Client: The target is a TNase-like domain-containing protein from the DPANN group.

Target sequence: MRRKVKRVLDKDTFETYTKVNGSNFVRIDGMHGAELNTALGRKQRDQMKRKIQGKIVTVQPIGRSYGRVVAKVRHKRRLLR

Starting nanobody: QVQLVESGGGLVQAGGSLRLSCAASGRTSSIYAMGWFRQAQGKEREFVATIYWILGSTYYTNSVKGRFTISRDDATNTVYLQMNSLKPEDTAIYYCAAQTTVTDYPGESEKAYDYWGQGTQVTVSS

Computed backbone of the complex, before any changes:
């Protein structure tokens, strides 16, 4: 399914305008970032923000993690990992 | 706009416990992080704890680690600070803060937060 990215929360988690399986929050499967209390973690978030925020991504749900949908995510047909 | 109301402050003897609450209202869906800061008389306001709302990660200043716990309740848009093993040095006005704009500032910086509560007094007697 295609979803517009509203806000990037960290390197591996973003918010959508339209829900994905009952949640506006998507965790990118297979992606890991540094902690947000570090400069590296905030830099990684900002790099992902420049890549996908305000843009359309393809979301393929594979599960849930608490309040987030875990998904395979593609931007410009490239898998985000 | 987000409004923040703290409660749960008061007078307690050293070694005691208190639980502070901060109820958020308004555009709470925009909240990125919530934090607690404190200001003792004659001192600068200092960071206590933060929680990233959706992400769930938490961070604490060193002097409260192991004694204080920050948590949230999604259903009521409320953040809590459970304060155990209180010391006279914890005496301060405690402020709740909310971050709704993602910035380069870390969650321990006051500059990350754009909404603030009025504060609640915590007094720890010996």
């Amino acid at each position: 399914m295609r979803r517009k990215v509203k806000r990037v929360l960290d390197k591996d988690t973003f918010e959508t305008y339209t829900k994905v399986n009952g949640s506006n929050f998507v965790r990118i499967d297979g992606m890991h970032g540094a902690e947000l209390n570090t400069a590296l973690g905030r830099k990684q978030r900002d790099q992902m923000k420049r890549k996908i925020q305000g843009k359309i991504v393809t979301v393929q749900p594979i599960g849930r993690s608490y309040g987030r949908v875990v998904a395979k995510v593609r931007h410009k047909r490239r898998l985000l990992r | 706009q987000v409004q923040l109301v703290e409660s749960g402050g008061g007078l307690v003897q050293a070694g005691g416990s208190l639980r502070l609450s901060c109820a958020a209202s308004g555009r709470t869906s925009s909240i990125y992080a919530m934090g607690w800061f404190r200001q003792a008389q004659g001192k600068e306001r200092e960071f206590v704890a933060t929680i990233y709302w959706i992400l769930g990660s938490t961070y604490y200043t060193n002097s409260v680690k192991g004694r204080f716990t920050i948590s949230r309740d999604d259903a009521t848009n409320t953040v809590y600070l459970q304060m155990n093993s209180l010391k006279p040095e914890d005496t301060a006005i405690y402020y709740c803060a909310a971050q709704t704009t993602v910035t380069d500032y870390p969650g321990e910086s006051e500059k990350a937060y754009d909404y603030w509560g009025q504060g609640t007094q915590v007094t720890v007697s010996s």

Consultant: All structures and binding effects here are computed predictions, not experimental measurements.

Client: Numbering sequentially along each chain, the first trial is T103→E + D104→K in the binder's CDR3. Is the variant expected to bind less well than the starting design, our baseline?

Consultant: Yes, far weaker binding is predicted. In the baseline, binder T103 and D104 make backbone hydrogen bonds to target R45 and R42, respectively. Lysine might seem to relieve the repulsion between D104 and target D46, but the variant cannot be placed reliably, and neither mutation can be blamed alone.

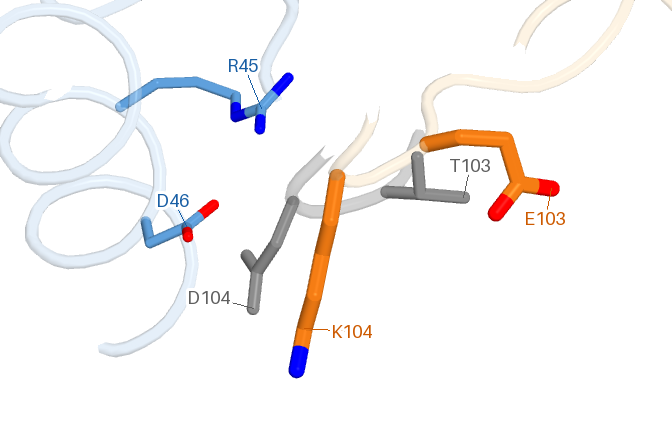
Binder T103→E + D104→K near target R45 and D46, with old side chains gray, new ones orange and target residues blue. Each close-up shows one of several predicted models, with close polar atoms joined by dashes; the discussion ignores those that don't recur across predictions.

Client: Does S30→G + Y52→F reduce the binder's predicted affinity?

Consultant: No, predicted affinity seems steady, and the baseline stays. In CDR1, glycine keeps serine's backbone hydrogen bond to target R7. In CDR2, phenylalanine rests against target L36 as tyrosine does. Neither hydroxyl appears essential.

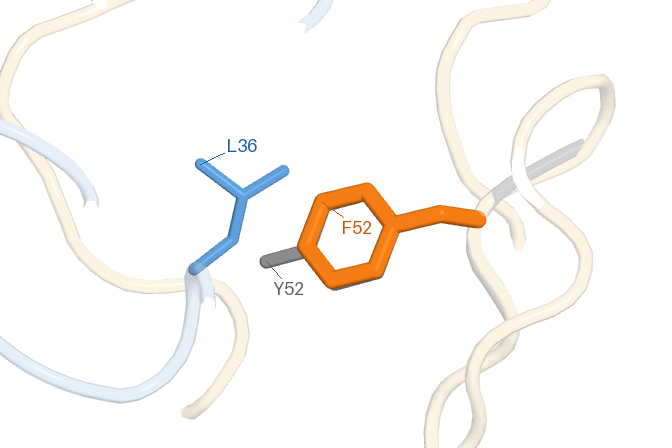
Binder Y52→F beside target L36.

Client: True or false: Y52→L would boost computed affinity.

Consultant: False; predicted affinity goes down. Leucine only grazes target L36, suggesting that a broad aromatic ring covers it better. Binder Y32 and V102 also lose their contacts with target R45, and binder P106 leaves target R42. A new salt bridge from binder D104 to R45 apparently cannot compensate.

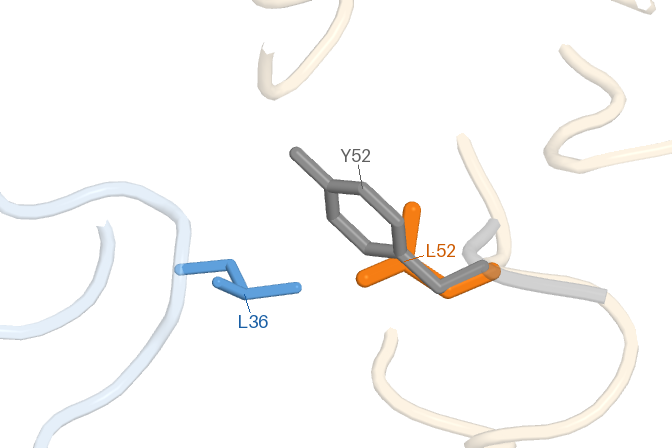
Binder Y52→L beside target L36.

Client: Is Y32→I, in CDR1, expected to bind less well than the baseline?

Consultant: Yes, much weaker binding is predicted. The tyrosine lies against target L9 and hydrogen-bonds to both the L9 backbone and target R45. Isoleucine, shorter and without a hydroxyl, merely brushes target R7 and L9. Binder L55 also loses its packing with L9, although binder D104 gains a salt bridge to R45.

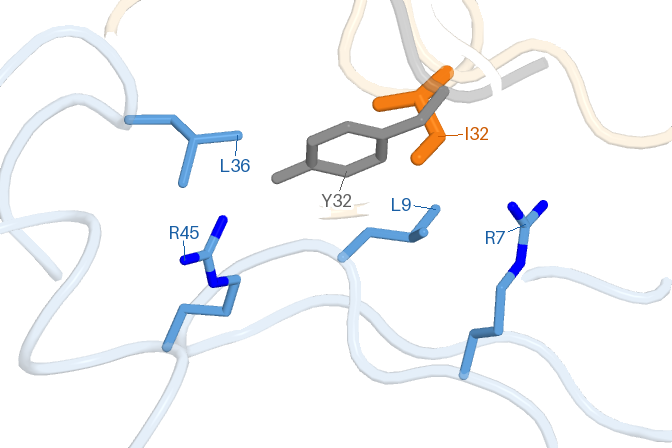
Binder Y32→I among target R7, L9, L36 and R45.

Client: Does Y32→L reduce modelled affinity?

Consultant: Yes, predicted affinity falls sharply. No dependable bound arrangement emerges, so the new contacts are unknown. Leucine is hydrophobic, but its side chain cannot supply tyrosine's hydrogen bonds, which plausibly contributes to the loss.

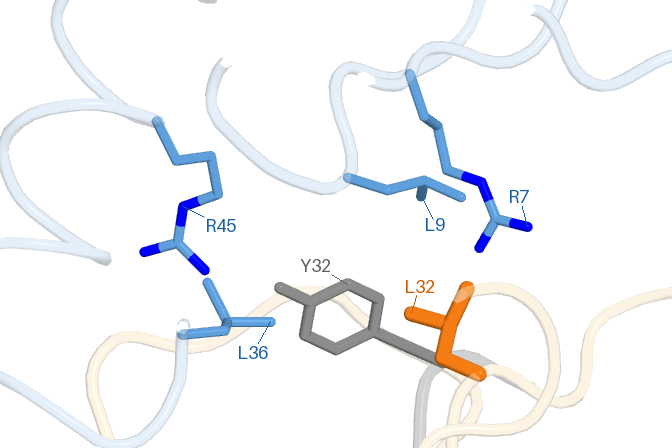
Binder Y32→L among target R7, L9, L36 and R45.

Client: True or false: I31→M + Y52→W would boost computed affinity.

Consultant: True, predicted affinity goes up, and this becomes the baseline. In CDR1, methionine only skims target R7, as isoleucine does. Tryptophan keeps the contact with target L36 and extends to N37. Binder L55 now meets L36 too, while binder Y59 loses its hydrogen bond to target E35. The larger ring is a plausible explanation, but the paired mutations cannot be credited separately.

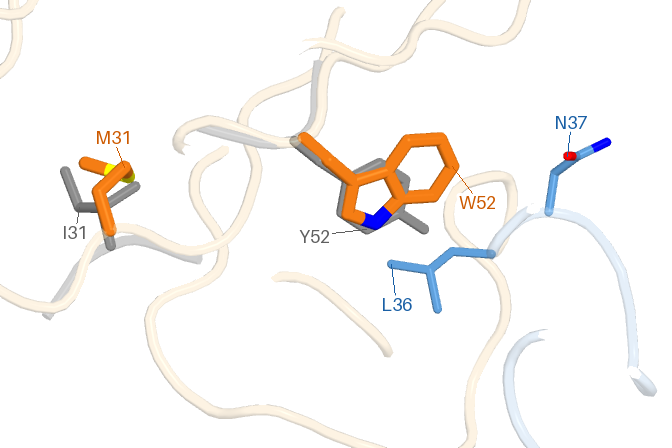
Binder I31→M + Y52→W with target L36 and N37.

Client: Is L55→I, in CDR2, expected to bind less well than this baseline?

Consultant: No; better binding is predicted, and the mutation is carried forward. Leucine contacts target L9, D10, T13 and L36, whereas isoleucine keeps only L9 and D10. Elsewhere, binder D104 gains a salt bridge to target R42. Branching nearer the backbone may change how the binder settles, but the local contacts alone do not explain the gain.

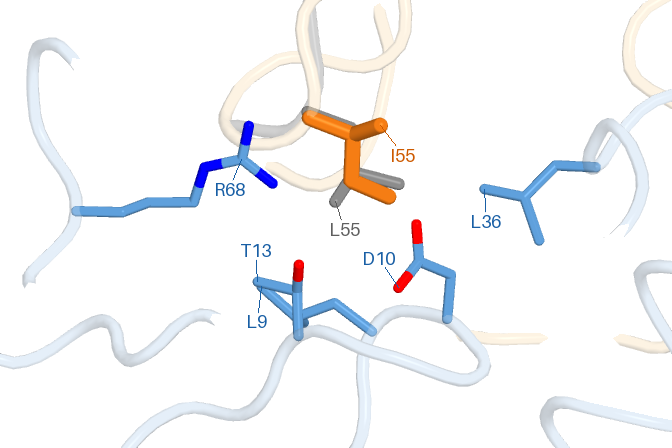
Binder L55→I among target L9, D10, T13, L36 and R68.

Client: Does V102→D, in CDR3, reduce predicted affinity?

Consultant: Yes, computed affinity drops steeply. Valine sits against target R45, and the aspartate variant has no trustworthy placement. An acid beside arginine sounds attractive, but arginine also has a hydrocarbon stem, and this position may need nonpolar packing more than an opposite charge.

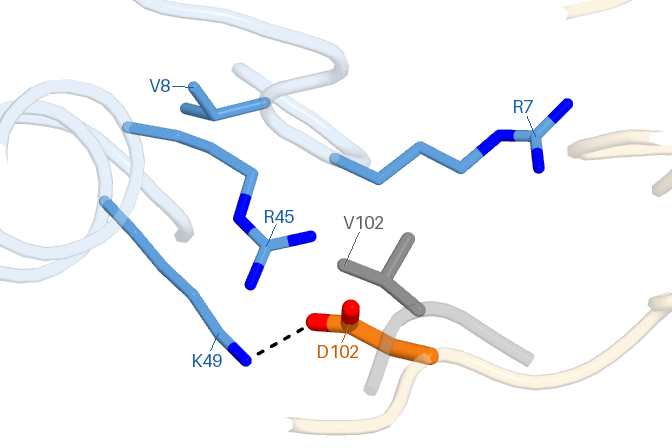
Binder V102→D near target R7, V8, R45 and K49.

Client: True or false: E108→H, also in CDR3, would boost modelled affinity.

Consultant: False; predicted affinity stays about level, so the baseline keeps E108. Glutamate hardly reaches target N37, while histidine hydrogen-bonds to it. That bond may simply replace one with water, giving little net benefit.

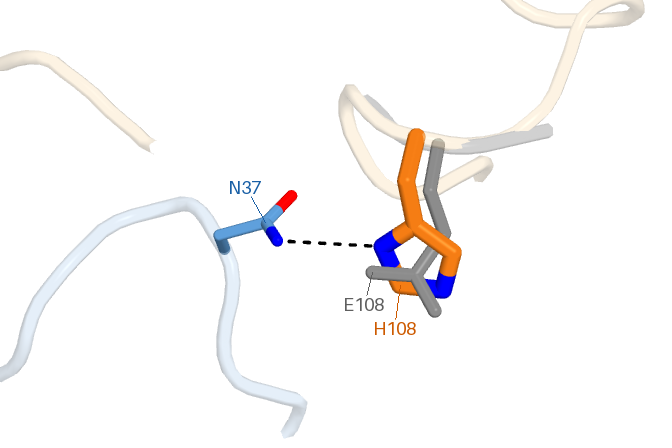
Binder E108→H beside target N37.

Client: Is weaker binding expected from I55→V + E108→I?

Consultant: Yes, far weaker binding is predicted. Valine, a carbon smaller than isoleucine, retains target D10 but loses L9. Binder position 108 goes from a glancing contact with target N37 to no consistent partner, while binder R72 comes against target Y66. Lost hydrophobic packing could matter, though either mutation may be responsible.

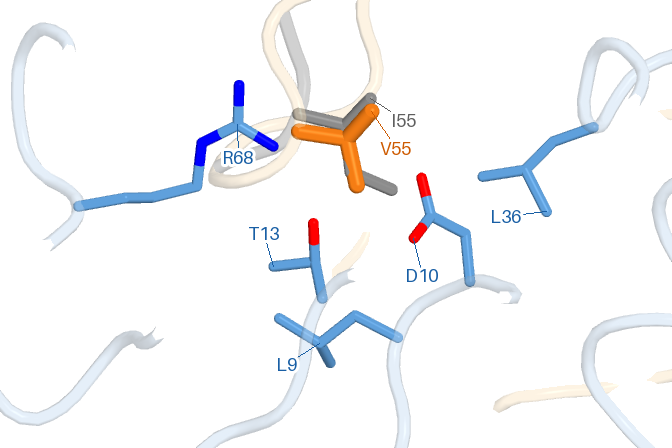
Binder I55→V among target L9, D10, T13, L36 and R68.

Client: Does P106→R, in CDR3, reduce predicted affinity?

Consultant: Yes, modelled affinity decreases greatly. Proline nestles against target R42, whereas the variant finds no convincing fit. Arginine would bring a positive charge toward R42 and remove proline's restraint on the loop, and either could hurt.

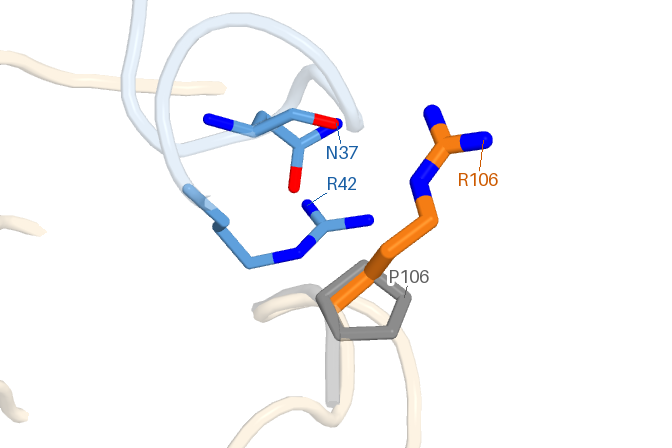
Binder P106→R, overlaid on the earlier design's pose, near target N37 and R42.

Client: True or false: Y32→L + Y105→F would boost computed affinity.

Consultant: False; predicted affinity goes far down. Leucine leans on target R7 in place of tyrosine's contacts with target L9 and R45, and binder W52 loses target N37. In CDR3, position 105 has only marginal contact with target R42 with either ring. Y32→L is the likelier cause, since it is also damaging alone in the starting design.

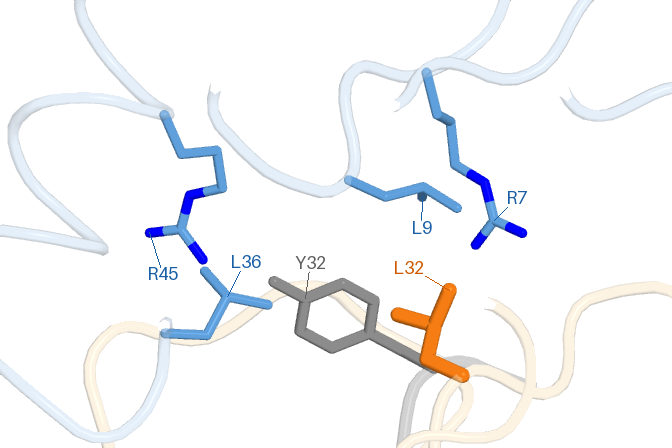
Binder Y32→L with target R7, L9, L36 and R45.

Client: Is P106→V expected to bind less well than the baseline?

Consultant: Yes, much weaker binding is predicted. Proline's contact with target R42 again gives way to an uncertain complex. Valine is neutral, so charge repulsion cannot explain both replacements. Proline's ring shape or backbone restraint is the more consistent inference.

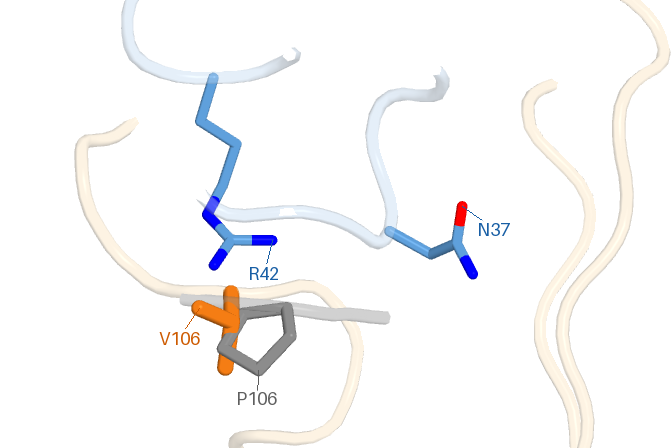
Binder P106→V near target N37 and R42.

Client: Does T103→E alone reduce modelled affinity?

Consultant: Yes, predicted affinity seems to decrease. Glutamate keeps threonine's backbone hydrogen bond to target R45 but adds no salt bridge. Neighboring binder D104 loses its backbone hydrogen bond to target R42, while binder R72 gains contact with target Y66. The longer, charged side chain may unsettle this stretch of CDR3.

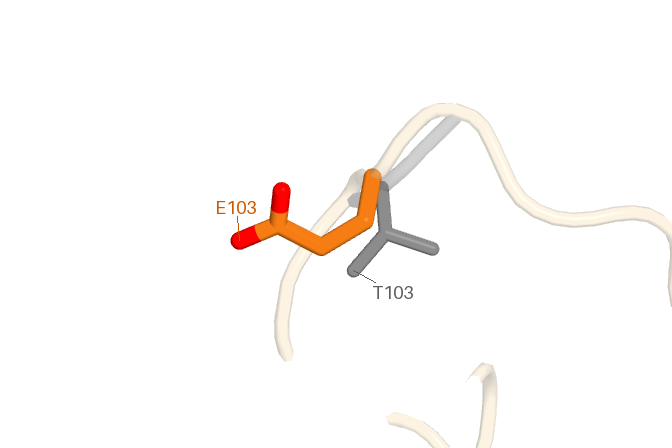
Binder T103→E, with no target residue near enough to be drawn.

Client: True or false: Y32→R + S57→Q would boost predicted affinity.

Consultant: False; expected affinity goes down sharply. In the baseline, binder Y32 links target L9 and R45, while S57 in CDR2 scarcely meets target E35. The variant's placement is too uncertain to read contacts from. Losing tyrosine fits the other results at position 32, though S57→Q may contribute.

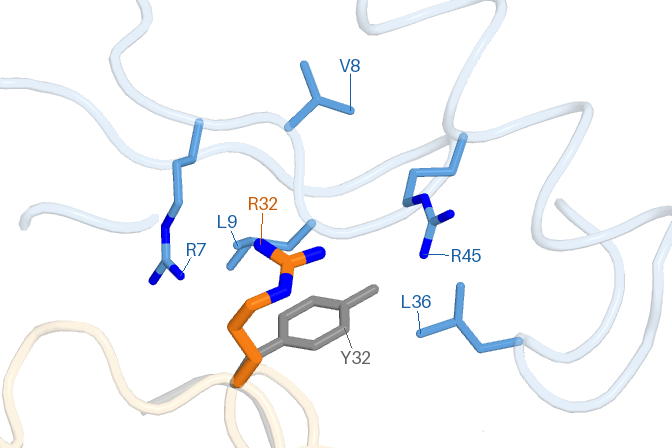
Binder Y32→R, overlaid on the earlier design's pose, among target R7, V8, L9, L36 and R45.

Client: Is weaker binding expected from I54→W, in CDR2?

Consultant: Yes, far weaker binding is predicted. Isoleucine fits against target L9, F25 and R68, and no reliable complex emerges with tryptophan. The site may be too confined for such a large, rigid ring.

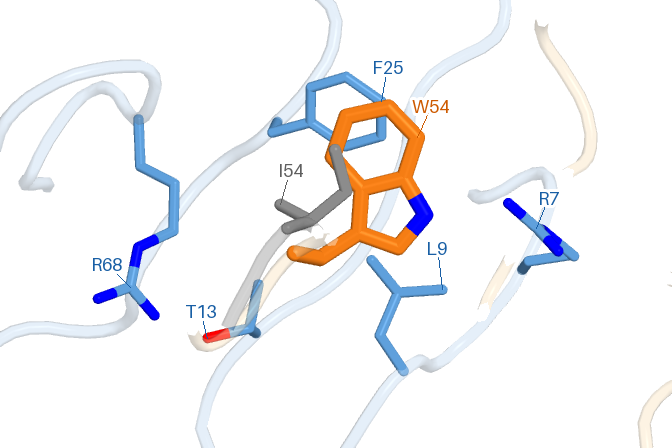
Binder I54→W, overlaid on the earlier design's pose, among target R7, L9, T13, F25 and R68.

Client: Does Y32→T reduce computed affinity?

Consultant: Yes, predicted affinity decreases greatly. Threonine only brushes target R7 and L9, losing tyrosine's packing and hydrogen bonds. Binder Y59 regains its hydrogen bond to target E35, and binder D104 switches its salt bridge from target R42 to R45. A hydroxyl seems insufficient without the ring's reach and surface.

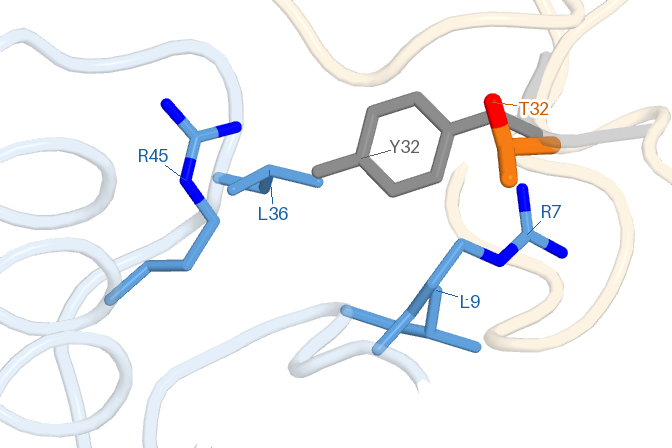
Binder Y32→T among target R7, L9, L36 and R45.

Client: Which design is best overall?

Consultant: The one carrying I31→M + Y52→W + L55→I. It is predicted to bind far better than the start, with moderate confidence in the modelled interface.

Final sequence: QVQLVESGGGLVQAGGSLRLSCAASGRTSSMYAMGWFRQAQGKEREFVATIWWIIGSTYYTNSVKGRFTISRDDATNTVYLQMNSLKPEDTAIYYCAAQTTVTDYPGESEKAYDYWGQGTQVTVSS

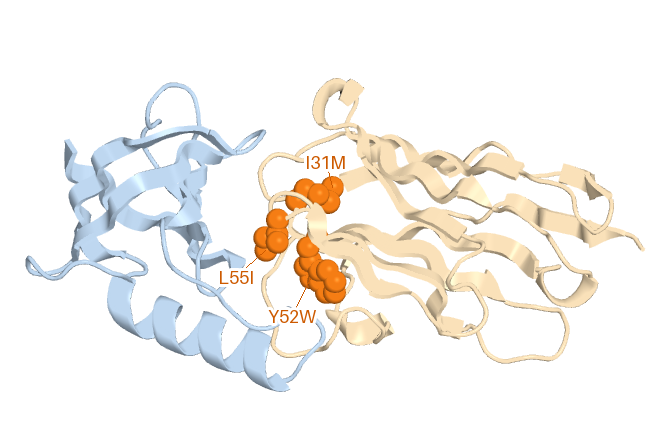
The whole final complex, with the target pale blue, the binder pale orange and side chains that differ from the start as orange spheres.

Client: What does this target want from a binder?

Consultant: The predictions favor close packing around target L9. Binder Y32 supplies a ring there, along with hydrogen bonds to the L9 backbone and target R45. In CDR2, they favor isoleucine at 54 against target L9, F25 and R68, and isoleucine at 55 against target L9 and D10. Binder position 52 suits an aromatic ring over target L36, with tryptophan, introduced alongside M31, also reaching target N37.

In CDR3, they favor keeping V102 and P106 against target R45 and R42, respectively, with T103 and D104 providing backbone hydrogen bonds and D104 a salt bridge to R42. Binder S30 bonds to target R7 through its backbone, so its side chain seems less important. The final model also has binder Y59 and G107 meeting target N37, and framework D74 hydrogen-bonding to target Y66, though no trial mutates those positions.

The predictions argue against replacing binder Y32 or P106, shrinking 52 to leucine, enlarging 54 to tryptophan, or placing acids at 102 or 103 merely because target arginines are nearby.